Engineer: The target is CsgH, a chaperone of curli-like amyloid fiber formation from Rhizobiaceae. Its sequence is MNGQTILGNSSDPRIKACGVRIGGQEMATLRPFIEGAADLNGSFALSIAKQSPGGSSTTSQKNRFSEGSLGDTQVVINRPGRVRITLVVTDDAGKTLCDLDQTIELSQPMTRI

The starting design is a 64-residue minibinder: MTATLEVLDRRPDRLSARLRVDDAEIEITFEGPNPSLAKQIARIGNVTFVLDPARGRAYAYFDD

Co-folded model of the target and the binder:
């Protein structure tokens, strides 16, 4: 199963790309990221909201980052489902580096035959 | 390092908990009538935070 990347928006020239990478076969693993200048420091907020017949769930995560990396940050949720992903990454001066708000459909788990 | 886990709400159809580790804050909430398939996991660094609505439990541990 190939991974999926959900791209965020940035108007800051220090950011080449940002967003959330989605992987995993049985469970979905969601990892926020930024790519660009290595001197970036700041904070980020990630929110994952999933709707399913059994109910609704929300995972939110806030943390600092340094050296241009959001670190080893991930959220693991079941497949399948409809998921709203939001990510805001802000530098220490208060400038928004990345903004993402998208709803996606996570596919059913696949077993290789 | 300072780690604090707080259960914010525990009802038959809702479980909410918050973990704070240093500057990181993770909050996980489930609400709905069928919690048996709603386990959720968040990881940051070597910390794993688990919400298990089917058992009415929230817990965290430091690992790898």
């Amino acid at each position: 199963m190939n991974g999926q990347t959900i791209l965020g928006n940035s108007s800051d020239p220090r950011i080449k790309a940002c967003g959330v990478r989605i992987g995993g076969q049985e469970m979905a693993t969601l990892r926020p990221f930024i790519e660009g200048a290595a001197d970036l420091n700041g904070s980020f907020a990630l929110s994952i909201a999933k709707q399913s017949p059994g109910g609704s769930s929300t995972t939110s995560q806030k943390n600092r980052f340094s050296e241009g990396s959001l670190g080893d940050t991930q959220v693991v949720i079941n497949r399948p489902g409809r998921v709203r992903i939001t990510l805001v990454v802000t530098d220490d001066a208060g400038k928004t580096l990345c903004d993402l708000d998208q709803t996606i459909e996570l596919s059913q788990p696949m077993t290789r035959i | 390092m300072t780690a604090t886990l707080e259960v914010l709400d525990r009802r038959p159809d809702r479980l909410s908990a918050r973990l704070r580790v240093d500057d990181a804050e993770i909050e996980i909430t489930f609400e709905g009538p069928n919690p048996s398939l709603a386990k959720q996991i968040a990881r940051i660094g070597n910390v794993t935070f688990v919400l298990d609505p089917a058992r009415g439990r929230a817990y965290a541990y430091f690992d790898d």

How does it sit?

Analyst: It pairs with the target strand to strand. The binder's third strand runs along target Ser56 to Arg64, with backbone hydrogen bonds from binder Glu25, Glu27, Thr29 and Glu31. Its fourth strand and the adjoining loops follow target Asp72 to Asn78. Every structure and binding outcome discussed here comes from a prediction model, and none is measured.

Engineer: The first candidate is L37D. Binder Leu37 lies in a loop and hydrogen bonds to target Asn78 through the backbone. What happens?

Analyst: The calculation favors it, so it becomes the incumbent. Asp37 keeps that bond, while binder Gln40 loses a hydrogen bond to target Ser57. The contacts don't explain the gain, though the loop may be better off without a bulky, greasy side chain.

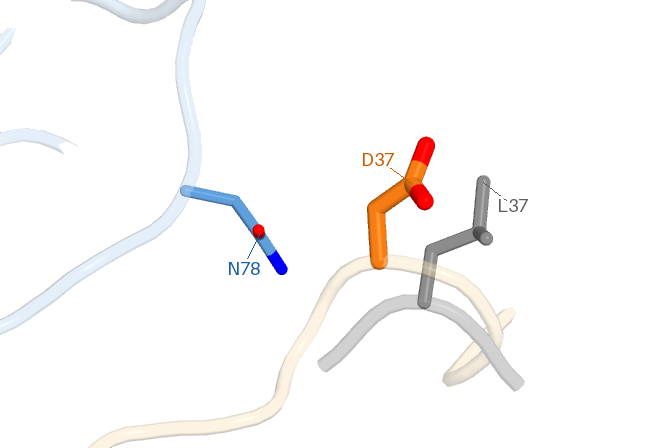
L37D beside target Asn78, with the old side chain gray, the new one orange and target residues blue. These views use one predicted model apiece and draw its polar contacts as dashes; the text follows the consensus of the predictions, so the two can differ.

Engineer: What about I28M? Ile28, on the binder's third strand, packs against target Thr59.

Analyst: It is superior by the score and is carried forward. Met28 rests on the same threonine. Its longer, unbranched side chain may adapt to that surface more easily.

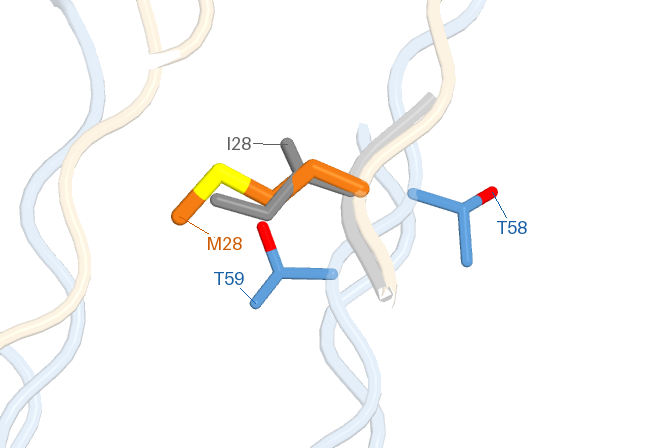
I28M with target Thr58 and Thr59.

Engineer: Binder Gly45, in a loop, makes a backbone hydrogen bond with target Asp72. How does G45Q fare?

Analyst: It comes out about level, and the incumbent keeps glycine. Gln45 has no lasting contact with the target, while binder Asp37 now packs against target Asn78. Either the changes offset each other or the bond at this edge matters little.

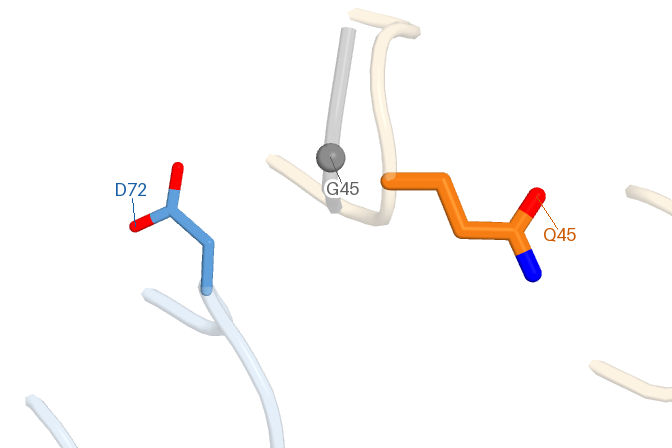
G45Q near target Asp72.

Engineer: Take A42V, on the fourth strand. Binder Ala42 only grazes target Gln61, Gln74 and Val75.

Analyst: This one is favored by the calculation and joins Asp37 and Met28 in the incumbent. Val42 brushes those residues plus target Thr59, and binder Arg43 gains a backbone hydrogen bond to target Thr73. Valine suits strands and adds modest bulk, so it plausibly steadies the pairing and fills space between the two target strands.

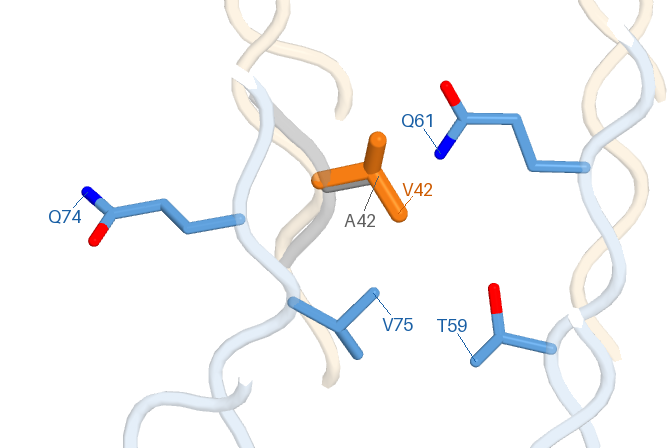
A42V with target Thr59, Gln61, Gln74 and Val75.

Engineer: Lys39, in a binder loop, lightly touches target Met27, Val76, Ile77 and Asn78. What does K39F do?

Analyst: The score hardly moves, so lysine stays. Phe39 and binder Ser36 gain backbone hydrogen bonds to target Asn78, and binder Pro35 settles against target Gly55. However, binder Phe30 shifts from target Gly54, Gly55 and Ser56 to Ser57. The region seems to trade one set of contacts for another.

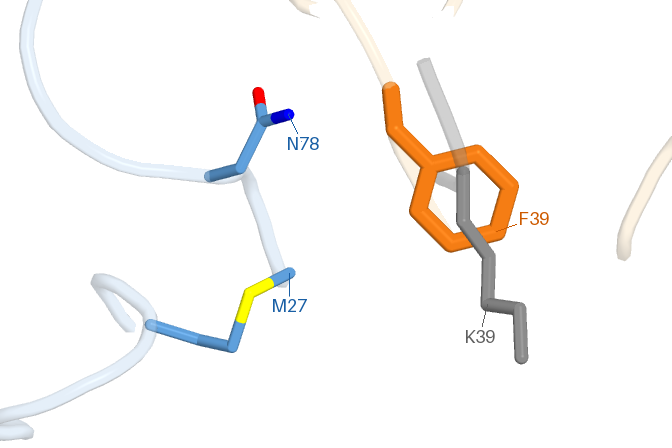
K39F with target Met27 and Asn78.

Engineer: And Q40S? Gln40, on the binder's fourth strand, lies against target Ser57 and Ile77.

Analyst: It ties with the incumbent and is not kept. Ser40 only skims those residues and target Thr59 and Val76, while binder Ile44 moves from target Gln61 to Thr73. The glutamine's packing appears dispensable.

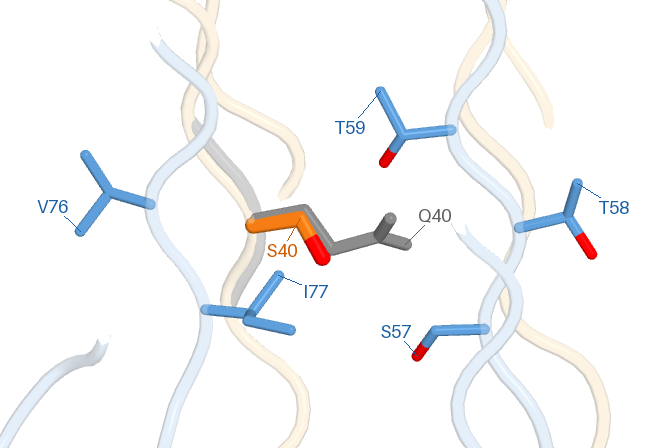
Q40S with target Ser57, Thr58, Thr59, Val76 and Ile77.

Engineer: In the incumbent, Ile44 on that same strand packs against target Gln61. How does I44V compare?

Analyst: The calculation finds little difference, and isoleucine remains. Val44 makes only light contact with target Gln61, Asn63, Asp72 and Thr73. Both side chains are branched and strand-friendly, which may matter more than reach.

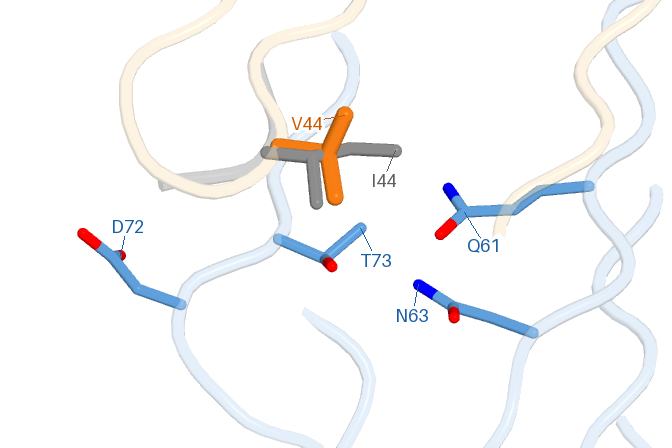
I44V with target Gln61, Asn63, Asp72 and Thr73.

Engineer: Binder Pro33, in a loop, just brushes target Gly54. What comes of P33A?

Analyst: It is even by the score, so proline stays. Ala33 forms a backbone hydrogen bond with target Gly54. The freer loop may pay for that bond with lost rigidity.

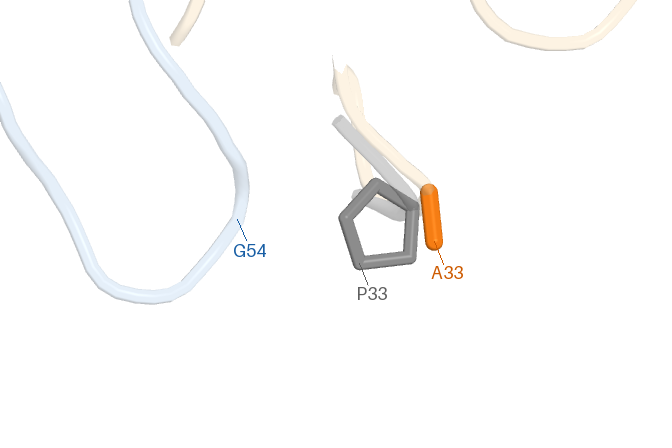
P33A beside target Gly54.

Engineer: Now A24Q. Ala24, on the binder's third strand, sits against target Asn63.

Analyst: The calculation disfavors it, and it is dropped. Gln24 still meets target Asn63, but binder Asp23 loses its packing on target Arg64, binder Arg43 its bond to target Thr73, and binder Ile44 its packing on target Gln61. The longer side chain probably crowds this end of the interface, disturbing both strands.

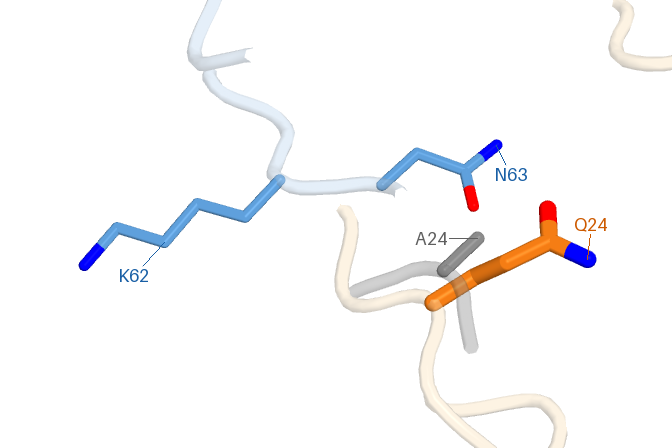
A24Q with target Lys62 and Asn63.

Engineer: Binder Arg43, on the fourth strand, makes backbone hydrogen bonds with target Thr73 and Gln74 and packs against the latter. What about R43L?

Analyst: The result is essentially unchanged, and arginine is retained. Leu43 preserves all those contacts, while binder Ile44 switches from target Gln61 to Thr73. The position seems to need its backbone and some packing surface, with little role for charge.

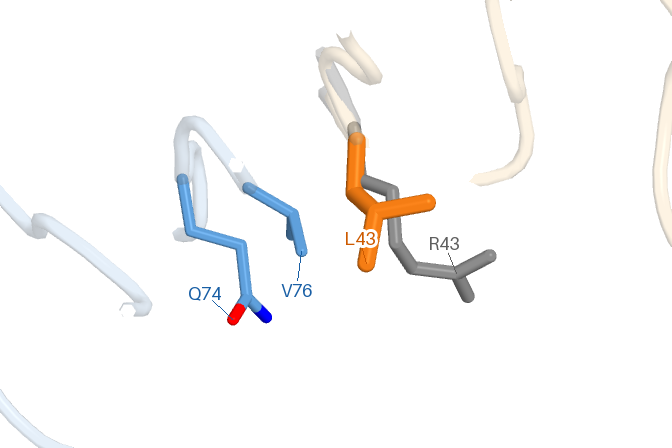
R43L with target Gln74 and Val76.

Engineer: Ile41, also on the binder's fourth strand, packs against target Val76 and pairs with its backbone. How does I41P do?

Analyst: It is far inferior by the score and is discarded. Pro41 still shows packing and a backbone bond with target Val76, and binder Val42 now packs on target Thr59. But binder Gln40 loses its packing on target Ser57, binder Arg43 its bond to target Thr73, and binder Ile44 its packing on target Gln61. Proline has no amide hydrogen to donate and restricts the backbone, so it likely distorts the whole strand.

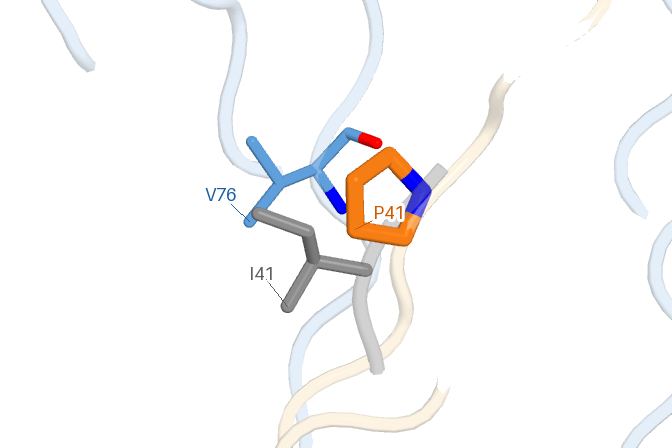
I41P beside target Val76.

Engineer: Phe30, on the binder's third strand, covers target Gly54, Gly55 and Ser56. What is the outcome for F30A?

Analyst: It is disfavored by the calculation, so phenylalanine stays. Ala30 only grazes target Ser56 and Ser57, and a new backbone bond from binder Ser36 to target Asn78 doesn't compensate. Glycines leave the target's backbone exposed, and a broad ring can presumably cover it where a methyl group cannot.

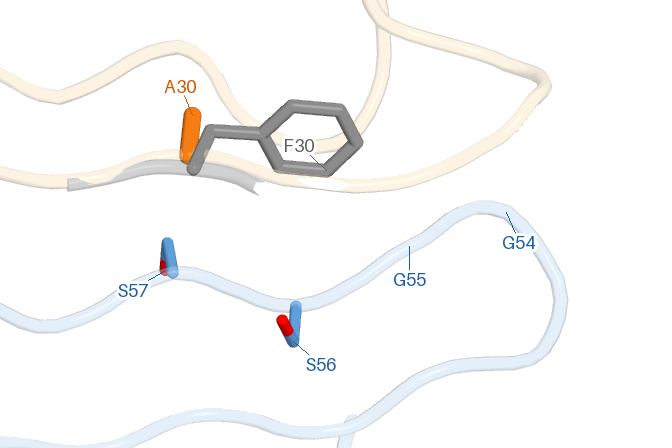
F30A with target Gly54, Gly55, Ser56 and Ser57.

Engineer: Binder Glu25, on the same strand, pairs with the backbone of target Lys62. And if it becomes tyrosine, E25Y?

Analyst: The two score about alike, leaving the incumbent in place. Tyr25 makes the same backbone bond. A negative charge near that lysine might look useful, but it seems to contribute little.

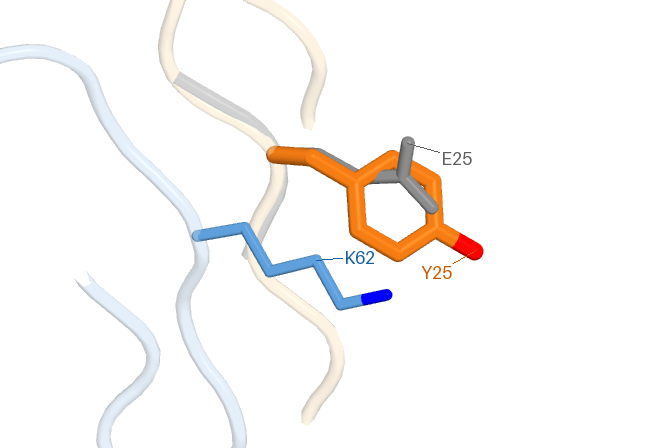
E25Y beside target Lys62.

Engineer: Returning to binder Phe30, over target Gly54 to Ser56, how does F30W compare?

Analyst: It is on a par with the incumbent and is not adopted. Trp30 touches target Gly54 through Ser57 only lightly. Taken with the alanine result, this suggests that a large aromatic side chain matters more than the exact packing, perhaps partly by supporting the binder's own fold.

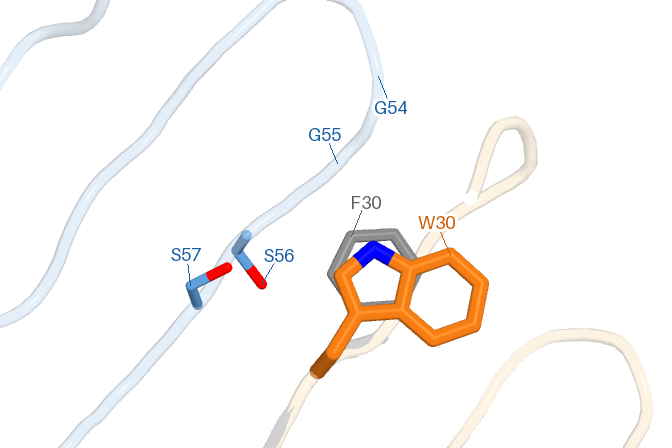
F30W with target Gly54, Gly55, Ser56 and Ser57.

Engineer: Binder Asp37 has its backbone hydrogen bond to target Asn78. What does D37A give?

Analyst: The calculation is neutral on it, and aspartate stays. Ala37 keeps the bond, as leucine and aspartate do. The earlier gain therefore probably comes from removing leucine, with no need for a negative charge.

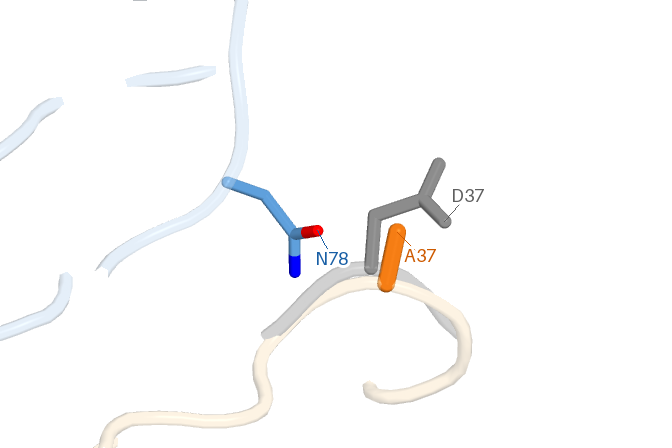
D37A beside target Asn78.

Engineer: Asp23, in a binder loop, packs against target Arg64. How about D23V?

Analyst: There is no real change by the score, so it is not taken up. Val23 leans on the same arginine, suggesting that this contact doesn't depend on opposite charges.

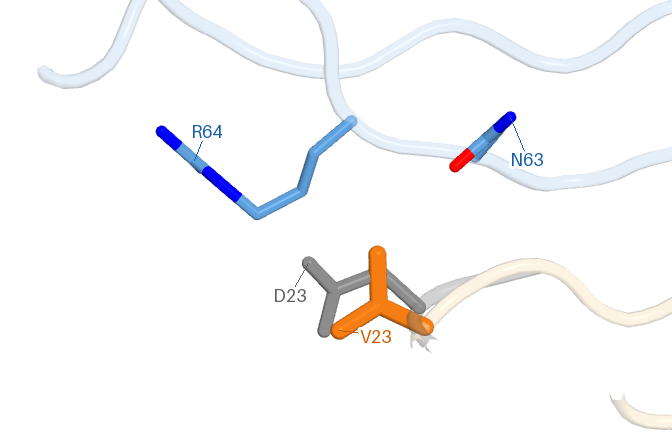
D23V with target Asn63 and Arg64.

Engineer: And K39T, where binder Lys39 skims target Met27, Val76, Ile77 and Asn78?

Analyst: It roughly matches the incumbent, which keeps lysine. Thr39 touches the same residues just as lightly. With lysine, phenylalanine and threonine faring alike, this loop position looks permissive.

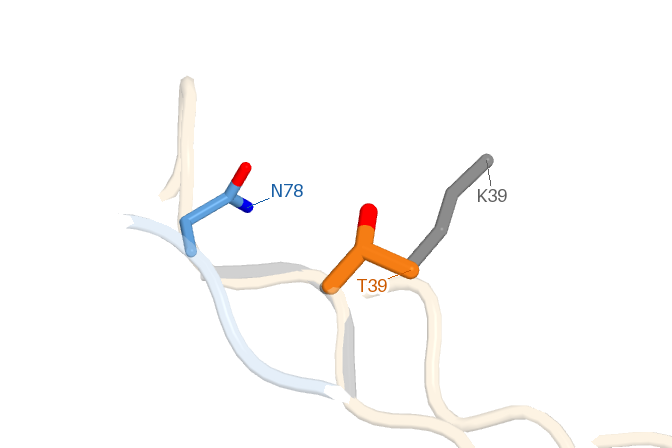
K39T near target Asn78.

Engineer: Which design is best overall?

Analyst: The one carrying L37D, I28M and A42V. It is far superior to the start by the score, and its predicted interface is confident. Its sequence is MTATLEVLDRRPDRLSARLRVDDAEIEMTFEGPNPSDAKQIVRIGNVTFVLDPARGRAYAYFDD

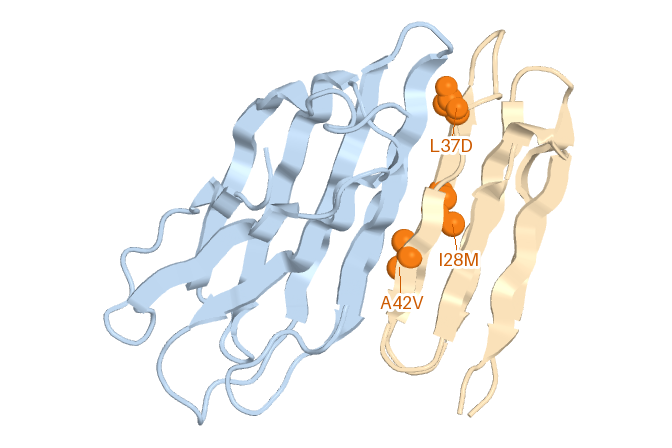
The whole final complex, with the target pale blue, the binder pale orange and side chains that differ from the start as orange spheres.

Engineer: So what does this target want from a binder?

Analyst: The predictions favor two well-formed strands paired with its backbone. Binder positions 25, 27, 29 and 31 bond along target Ser56 to Lys62, and binder positions 41 and 43 along target Thr73 to Val76. Among binder side chains, they favor a small one at 24 against target Asn63, methionine over isoleucine at 28 against target Thr59, a large aromatic at 30 by the target's glycines, and valine over alanine at 42. At 37, aspartate or alanine is preferred to leucine.

Binder positions 23, 25, 33, 39, 40, 43, 44 and 45 tolerate the mutations tried, and neither charge pairing nor an extra loop hydrogen bond reliably improves predicted binding. The changes to avoid are a long side chain like glutamine at 24, loss of the ring at 30 and, above all, proline in the pairing strand at 41.